The target was transcriptional regulatory protein tcrA from Bacillota, represented by a sequence that may cover only one domain. The site was a largely helical surface, with contributions from strands and loops, that mixed hydrophobic and charged side chains.

Target sequence: MEKPFHLQELEARIRSLTRRKFVQNDICLKCGEIKFDTIKREAYAKEEPVPLTRKENGILEYLLINIGRPVSQEELIEHVWDAAADSFSGAIRVHMSSLRKKLKAKLGYDPIQNKVGEGYKIREKSDR

Starting sequence of the 63-residue minibinder: PDEYERIIRLIIILLRFIKEGDKKKQKVWYKEFKEALEKYKDFDGKEELIAIAEALEPIIKQQ

Computed backbone of the complex, before any changes:
């Protein structure tokens, strides 16, 4: 009775729910001038594409879903990194630095705060 | 932000990892999705999301 076909049915239900809740089909994550399309996995800053690596997309996506609170390196590794494939703590600082530089280049400011002892937090455009 | 909106975004991310076949991320993000459902008790559409979570659980646990 229950086959892998169930997954396709669940996908259709999830997409239907998404359309009903996002009236303009705007499923992008947003914070100020930053936008991330979670389906296409594409980042934008000031409406211009920001070419990001797979890890950078994952970091940005996770920070955008958690606007308003710091996210630790451990939490980022847990949600973004494949522990079986990747070196852990050292790699995250490199990817974070690259992400912050790319966003800053487009925005003119660094939207990611490093809260010492707590982790990283994306800024909600407090400066305009 | 809307609790319902946040939960929908979590399930979109989870679906991506299911499609990619990333077993560890499926479990991690499924946990996040379930915790959000339990945390936000009274909202429109929660029953449908619970049904989706129940349908996903055996798929994720089999991996």
């Amino acid at each position: 009775m229950e086959k892998p076909f169930h997954l396709q049915e669940l996908e259709a239900r999830i997409r239907s729910l998404t359309r009903r809740k996002f009236v303009q089909n705007d499923i992008c994550l947003k914070c100020g001038e930053i936008k991330f399309d979670t389906i296409k996995r594409e980042a934008y800053a000031k409406e211009e594409p920001v070419p990001l690596t797979r890890k950078e997309n994952g970091i940005l996506e996770y920070l955008l879903i958690n606007i308003g609170r710091p996210v630790s390196q451990e939490e980022l590794i847990e949600h973004v990194w494949d522990a079986a494939a990747d070196s852990f703590s050292g790699a995250i600082r490199v990817h974070m630095s690259s992400l912050r530089k790319k966003l800053k280049a487009k925005l003119g400011y660094d939207p990611i705060q490093n809260k010492v002892g707590e982790g990283y937090k994306i800024r909600e455009k407090s400066d305009r | 932000p809307d609790e319902y909106e946040r939960i929908i975004r979590l399930i979109i991310i989870l679906l991506r990892f299911i499609k990619e076949g990333d077993k560890k991320k499926q479990k991690v993000w499924y946990k996040e999705f379930k915790e959000a459902l339990e945390k936000y008790k009274d909202f429109d559409g929660k029953e449908e999301l619970i049904a989706i979570a129940e349908a996903l659980e055996p798929i994720i646990k089999q991996q």

All structures and binding outcomes described here were computed by a predictive model, and none was measured. The starting design could not be placed on the target with confidence. Each mutant was made from, and compared with, the working design, meaning the best binder found up to that point.

The mutant p.Ile13Asn + p.Phe33Leu ranked higher than the starting design. The binder now adopted a defined pose, in which Asn13 of helix 1 formed a hydrogen bond to target Glu61, something an isoleucine side chain cannot do. Leu33, in binder helix 2, had no consistent partner on the target. The new bond may have helped, but the two changes were not tested separately. Both were carried forward.

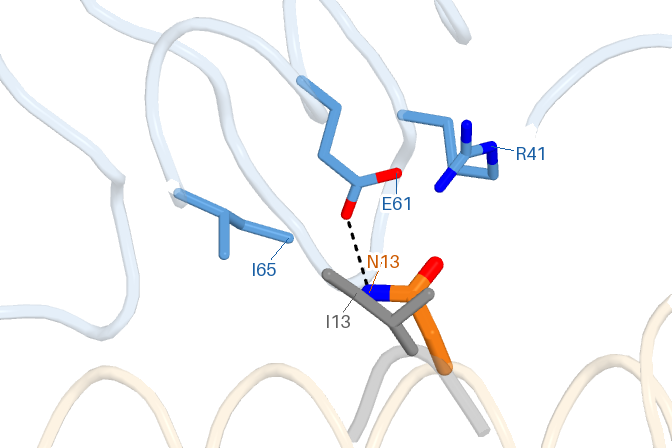
The p.Ile13Asn change beside target Arg41, Glu61 and Ile65, with the old side chain in gray, the new one in orange and target residues in blue. These views use one predicted model apiece and draw its polar contacts as dashes; the text goes by what most predictions agree on, which may be fewer bonds.

The pair p.Glu5Arg + p.Glu48Asp was predicted to diminish binding and was dropped. Glu5 in binder helix 1 had lain against target Lys21 and Phe22, forming a salt bridge with the lysine. Glu48 in helix 3 had touched target Leu17 and paired with target Arg20. The mutant had no reliable pose. Reversing one charge and shortening the reach of the other could each have disrupted a salt bridge.

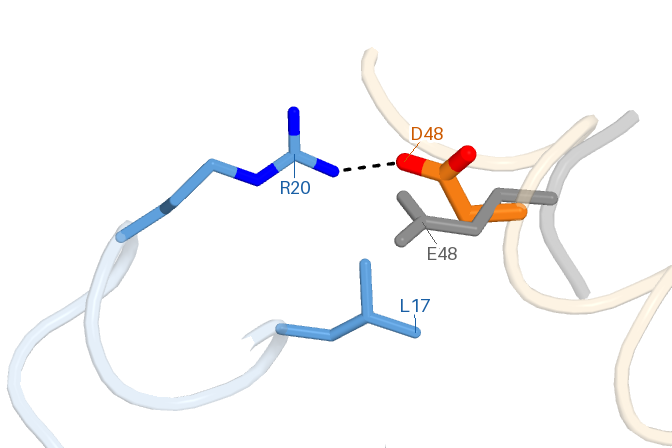
The p.Glu48Asp change with target Leu17 and Arg20.

With p.Asp22Ser, the ranking stayed about the same. Serine removed a negative charge from a binder loop near target Asp82 and only grazed that residue. Binder Pro1, Asp2 and Lys24 gained contacts, while binder Lys25 lost its packing against target Trp81. Relieving the apparent repulsion brought no net benefit, and the mutant was not kept.

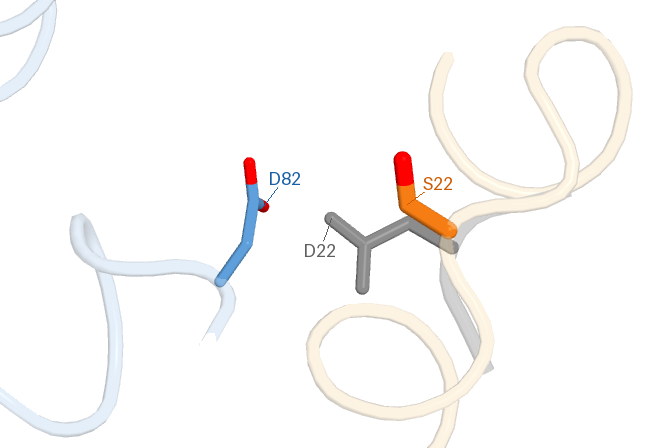
The p.Asp22Ser change next to target Asp82.

The change p.Glu48Trp was expected to reduce affinity sharply and was rejected. The glutamate had rested on target Leu17 and formed a salt bridge with target Arg20, whereas the tryptophan mutant could not be positioned confidently. Lost charge, added bulk or both may explain why this helix 3 position took the indole ring so poorly.

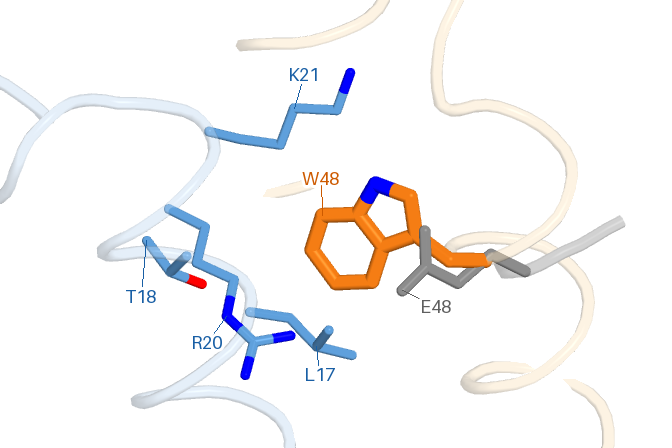
The p.Glu48Trp change with target Leu17, Thr18, Arg20 and Lys21.

In helix 1, p.Arg9Ala was predicted to boost binding and entered the working design. Arginine had packed against target Leu29 and Ile65 and hydrogen-bonded to target Thr38 and the backbone of target Cys28. Alanine kept only the packing. Nearby, binder Ile8 and Leu10 gained contact with target Ile27 and Ile65, respectively, although binder Arg6 lost a hydrogen bond to target Asn66 and binder Arg16 lost a salt bridge to target Glu61. A small side chain probably let the helix settle onto this hydrophobic patch, outweighing the polar losses.

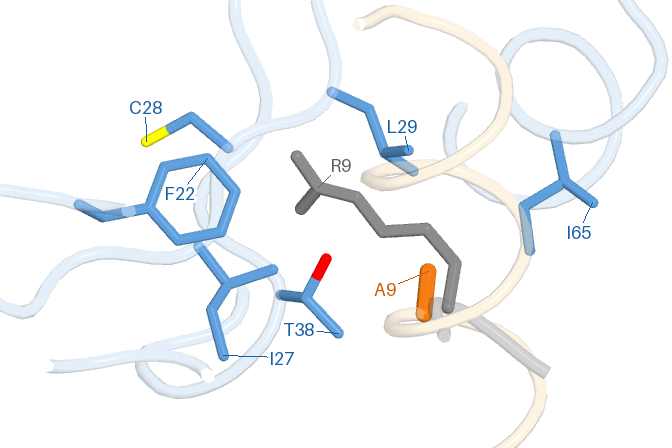
The p.Arg9Ala change among target Phe22, Ile27, Cys28, Leu29, Thr38 and Ile65.

The mutant p.Arg16Gln + p.Ile52Lys ranked lower and was set aside. Arg16 in binder helix 1 had sat near the like charge of target Arg41, and Ile52 in helix 3 had lightly touched target Ile14 and Leu17. Neither replacement held a stable contact. Placing a charge beside those hydrophobic residues may have cost more than any relief of repulsion, although neither change was isolated.

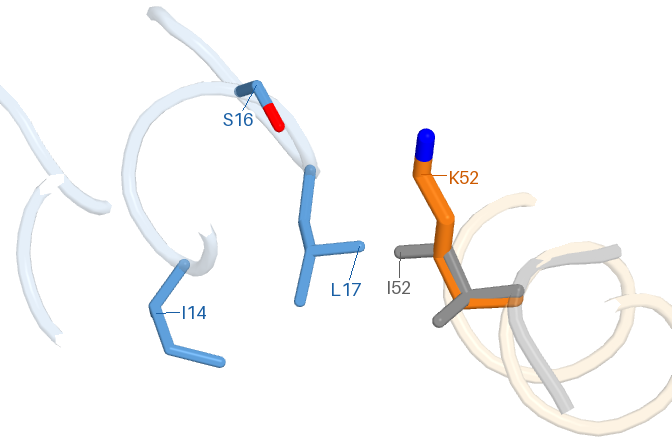
The p.Ile52Lys change with target Ile14, Ser16 and Leu17.

The combination p.Asp22Ser + p.Gly45Asp was expected to enhance affinity, and both loop changes were retained. Ser22 again removed the like charge near target Asp82, while Asp45 lay against target Leu17, where glycine had made no lasting contact. Binder Lys19 gained packing with target Leu7 and binder Lys25 with target Asp82, but binder Leu15 left target Ile14. Because the serine alone had been neutral in an earlier background, the gain plausibly involved Asp45, either by itself or together with Ser22.

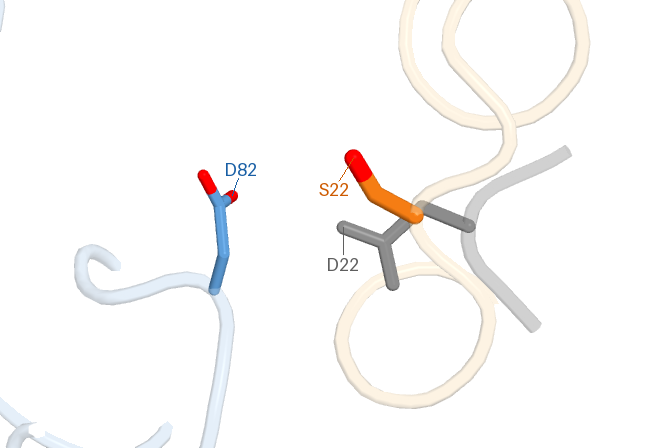
The p.Asp22Ser change of this pair, shown with target Asp82.

A large drop in predicted binding followed p.Leu10Phe + p.Asn13Val, and these helix 1 changes were discarded. Phenylalanine contacted target Ile65 as leucine had. Valine still touched target Glu61 but could not supply the hydrogen bond made by asparagine. Binder Glu32 also lost its bond to target Tyr62, and new salt bridges from binder Arg16 and Glu48 did not compensate. The missing hydrogen bonds offered one explanation, though the bulkier ring at position 10 could also have contributed.

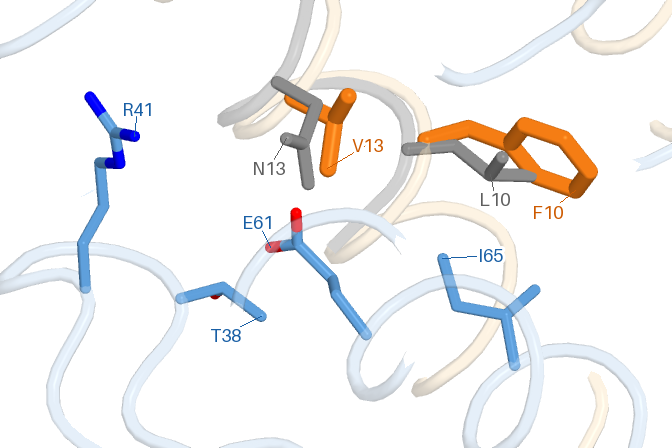
The p.Leu10Phe + p.Asn13Val changes with target Thr38, Arg41, Glu61 and Ile65.

In helix 2, p.Trp29Tyr ranked far lower, so tryptophan stayed. It had packed against target Tyr62, Ile65 and His79 and hydrogen-bonded to the backbone of that histidine. Tyrosine preserved all of these except the contact with Ile65, and the salt bridge from binder Arg16 to target Glu61 returned. The larger indole appeared to be needed to span this part of the site.

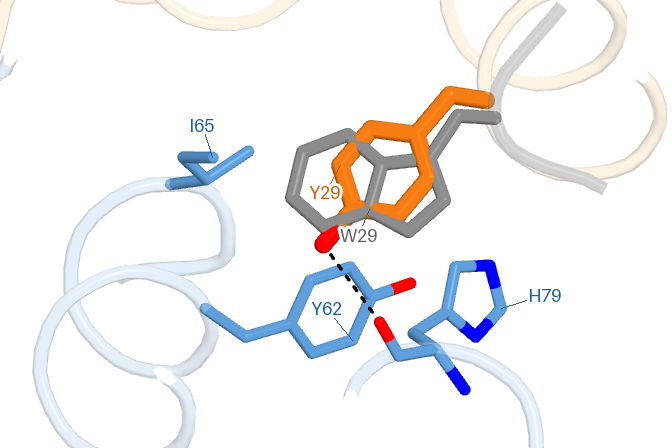
The p.Trp29Tyr change with target Tyr62, Ile65 and His79.

The pair p.Arg6Leu + p.Glu32Ala was predicted to diminish binding greatly and was rejected. Arg6 in binder helix 1 had hydrogen-bonded to the backbone of target Ile65 and Ile67, whereas leucine merely rested on Ile65. Glu32 in helix 2 had bonded to target Tyr62 and His79, and alanine reached neither. Binder Pro1 and Ala9 also lost some packing. Two polar anchors disappeared together, so their shares of the loss remained unknown.

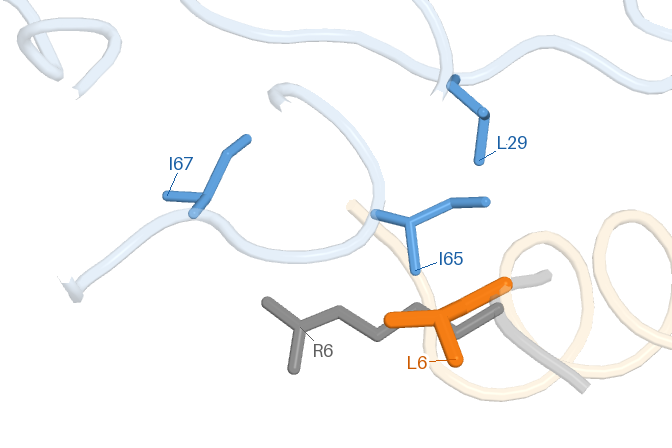
The p.Arg6Leu change with target Leu29, Ile65 and Ile67.

Predicted affinity was essentially unchanged by p.Leu56Ile in helix 3. Isoleucine only brushed target Leu10, against which leucine had packed, but binder Leu15 gained contact with the same target residue and may have made up the difference. The working design kept leucine.

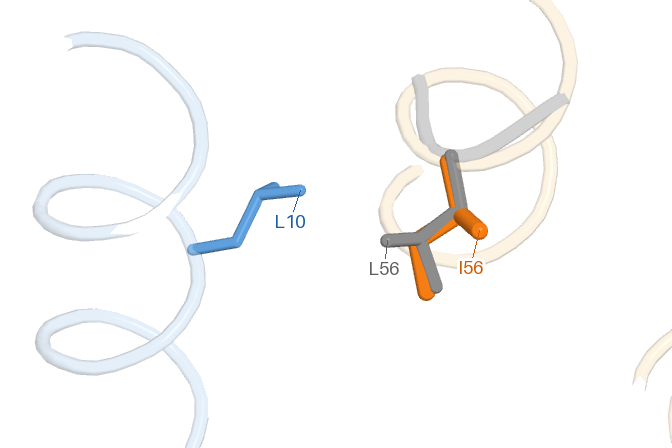
The p.Leu56Ile change beside target Leu10.

The mutant p.Glu32Asp ranked higher and became the working design. Aspartate maintained the hydrogen bonds from helix 2 to target Tyr62 and His79 but, being one methylene shorter, no longer lay close to target Glu75. It probably preserved the useful interactions of the carboxylate while easing repulsion between two acids.

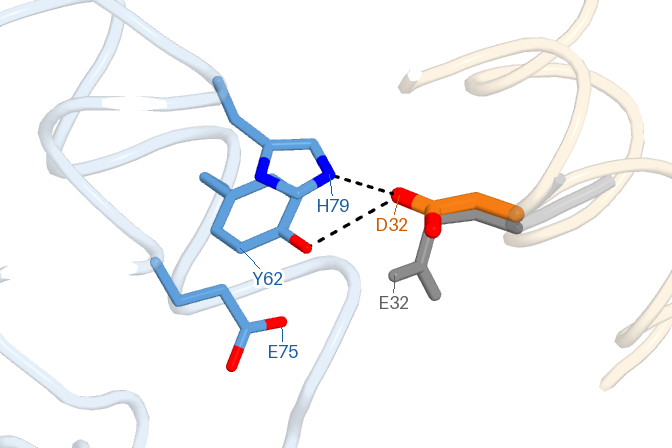
The p.Glu32Asp change with target Tyr62, Glu75 and His79.

The combination p.Lys24Arg + p.Ala51Ser ranked about level with the working design and was not adopted. Lys24 in binder helix 2 had contacted target Glu78 and bonded to the backbone of target Trp81, while arginine lay against target Ala83 instead. In helix 3, Ser51 added a hydrogen bond to target Arg13 where alanine had lacked a partner. These effects may have cancelled, or each may have been small.

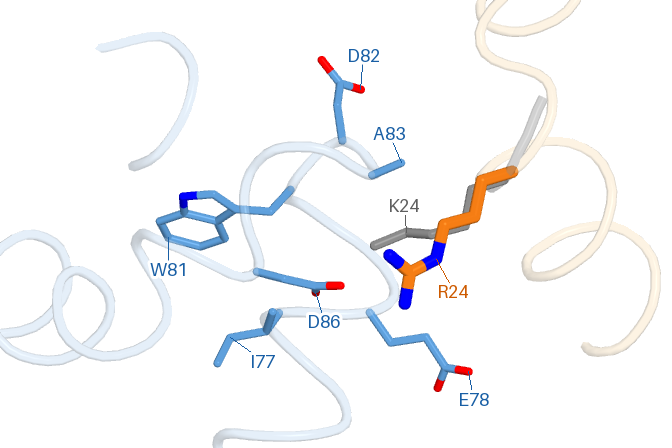
The p.Lys24Arg change with target Ile77, Glu78, Trp81, Asp82, Ala83 and Asp86.

For p.Lys24Arg + p.Val28Ala, no clear shift in affinity was expected, and neither change was kept. Here arginine retained the backbone bond to target Trp81 and packed against target Ile77 in place of Glu78. One turn along helix 2, alanine touched target Glu78 and His79 as valine had. Backbone bonds from binder Arg6 to target Ile67 and from binder Lys25 to target Val80 were lost without evident cost.

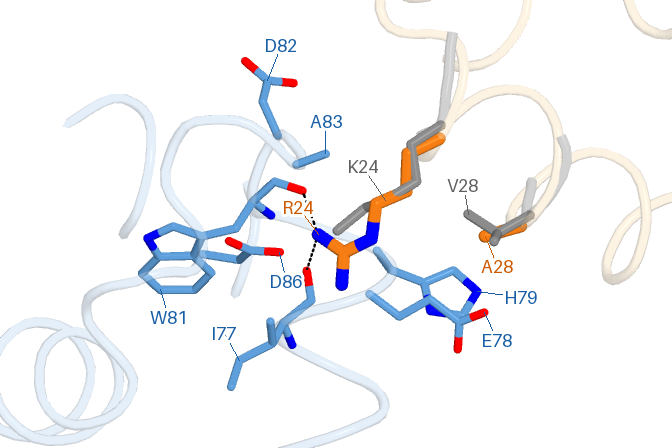
The p.Lys24Arg + p.Val28Ala changes with target residues including Ile77, Glu78, His79 and Trp81.

On its own, p.Val28Ala also left the ranking about where it was. Contact with target Glu78 and His79 persisted, and binder Lys24 gained a bond to the backbone of target Ile77. The extra methyl groups of valine seemed to contribute little, but the working design remained as before.

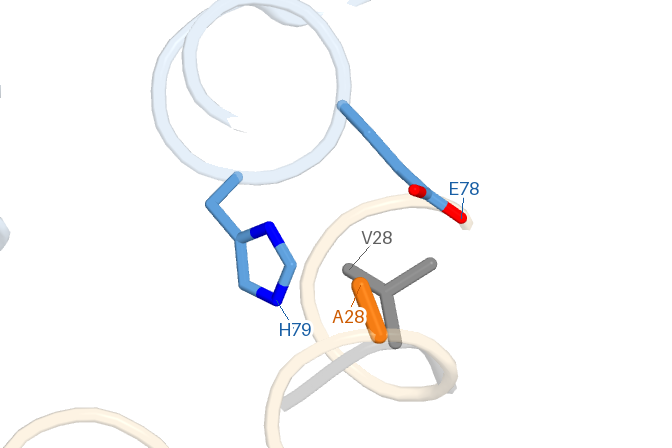
The p.Val28Ala change with target Glu78 and His79.

The change p.Ala9Lys was expected to reduce affinity and was discarded. Lysine kept the contacts with target Leu29 and Ile65 and also reached target Ile27 and Thr38, while binder Arg6 and Arg16 regained their links to target Asn66 and Glu61. However, binder Pro1 left target Leu64, binder Tyr4 left target Phe22, and Arg6 lost its bond to the backbone of target Ile65. As with arginine at position 9, a long cationic side chain appeared to make extra contacts at the expense of how the helix was seated.

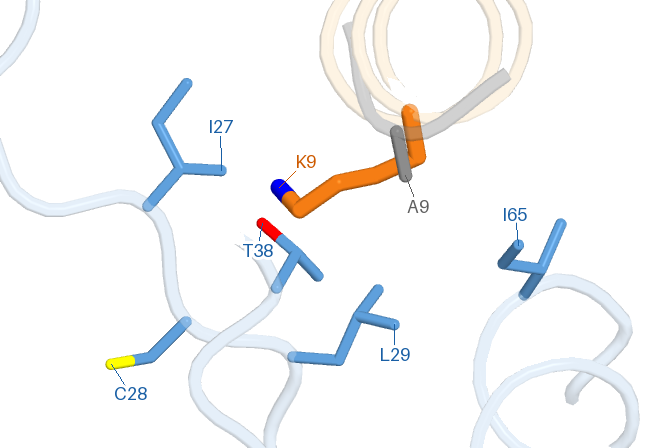
The p.Ala9Lys change among target Ile27, Cys28, Leu29, Thr38 and Ile65.

At the binder's N terminus, p.Pro1Glu had little effect on predicted binding and was not retained. Proline had lain against target Leu29, Leu64 and Ile67, whereas glutamate found no regular partner, and binder Arg6 lost its backbone bonds. Binder Glu5, Ala9 and Ala55 gained packing with target Cys28, Thr38 and Phe5, respectively. The contacts did not clearly explain why the losses were tolerated.

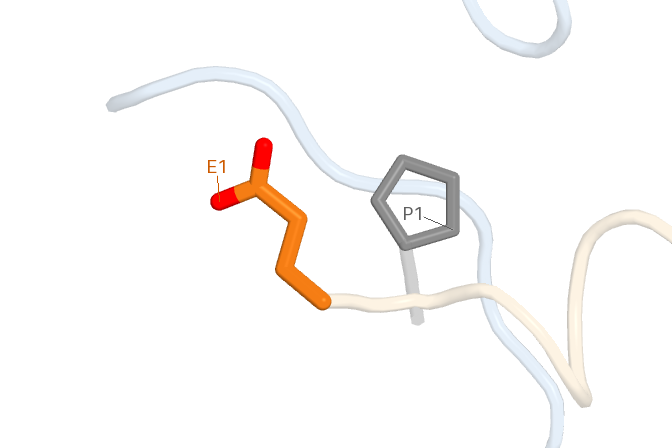
The p.Pro1Glu change, with the old binder laid onto the new pose and no target residue near enough to draw.

In helix 3, p.Ala55Leu ranked much like the working design, which kept alanine. Both side chains contacted target Leu10, and binder Leu15 joined them there in the mutant. The position seemed to have room for more hydrophobic bulk without profiting from it.

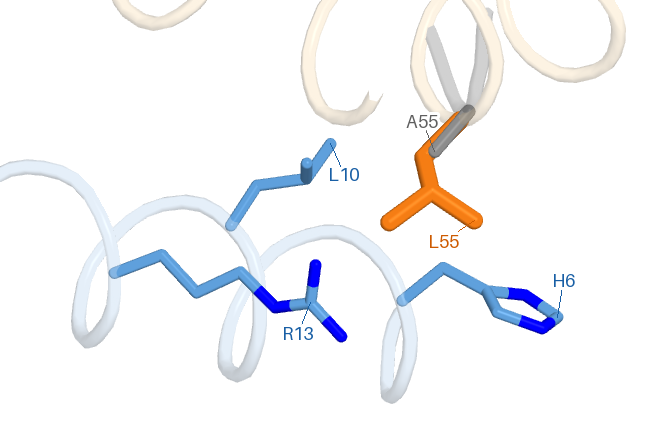
The p.Ala55Leu change with target His6, Leu10 and Arg13.

The mutant p.Tyr4Phe was predicted to bind about as well as the working design and was not carried forward. Either ring, projecting from helix 1, lay against target Lys21 and Phe22, suggesting that the hydroxyl was dispensable.

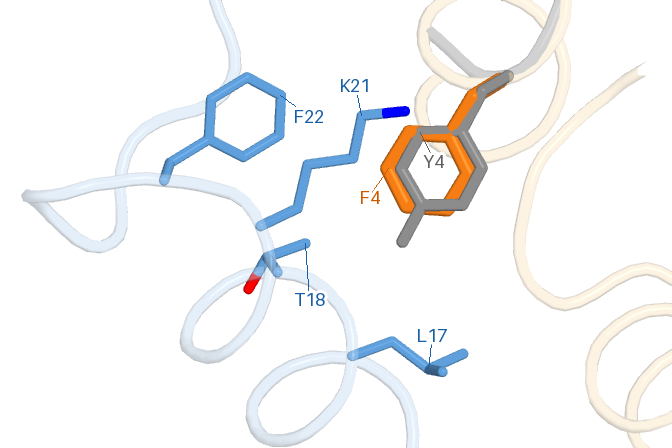
The p.Tyr4Phe change with target Leu17, Thr18, Lys21 and Phe22.

The best design overall was p.Arg9Ala + p.Ile13Asn + p.Asp22Ser + p.Glu32Asp + p.Phe33Leu + p.Gly45Asp. It ranked far higher than the starting design, and its interface was predicted with confidence.

Final sequence: PDEYERIIALIINLLRFIKEGSKKKQKVWYKDLKEALEKYKDFDDKEELIAIAEALEPIIKQQ

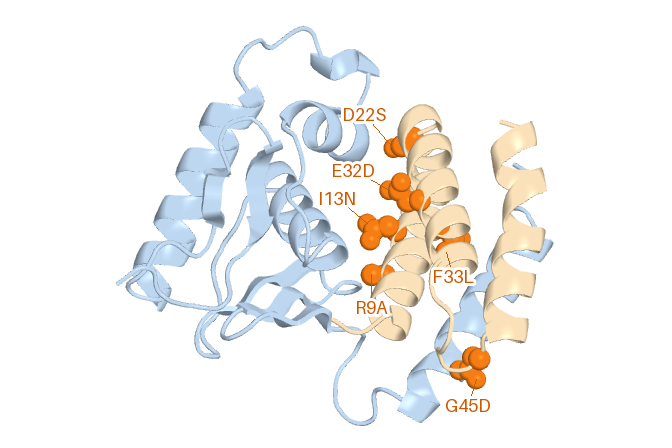
The whole final complex, with the target in pale blue, the binder in pale orange and the side chains that differ from the start as orange spheres.

Taken together, the predictions favored a binder whose helix 1 laid a hydrophobic face on the target, with a small residue at position 9 against target Leu29 and Ile65. Binder Ile8, Leu10, Ile11, Ile12 and Leu15 supplied the surrounding packing. Hydrogen-bond donors accompanied this face, Arg6 to the target backbone and Asn13 to target Glu61, although each was changed only alongside another residue. On helix 2, the clearest preferences were tryptophan at position 29, spanning target Tyr62, Ile65 and His79, and a short acid at position 32 that bonded to target Tyr62 and His79 while staying clear of target Glu75. Along the target helix bearing Leu10, Ile14 and Leu17, the favored binder presented Asp45, Glu48 and a hydrophobic residue at position 52. Binder positions 1, 4, 24, 28, 51, 55 and 56 tolerated the replacements tried.

The predictions disfavored long cationic side chains at binder position 9, the smaller tyrosine ring at 29 and tryptophan at 48. On the weaker evidence of paired changes, they also argued against lysine at 52 and against removing the hydrogen-bonding groups at 6, 13 and 32. Added salt bridges were a poor guide, since the one between binder Arg16 and target Glu61 recurred in lower-ranking mutants. Close packing and well-placed hydrogen bonds appeared to matter more.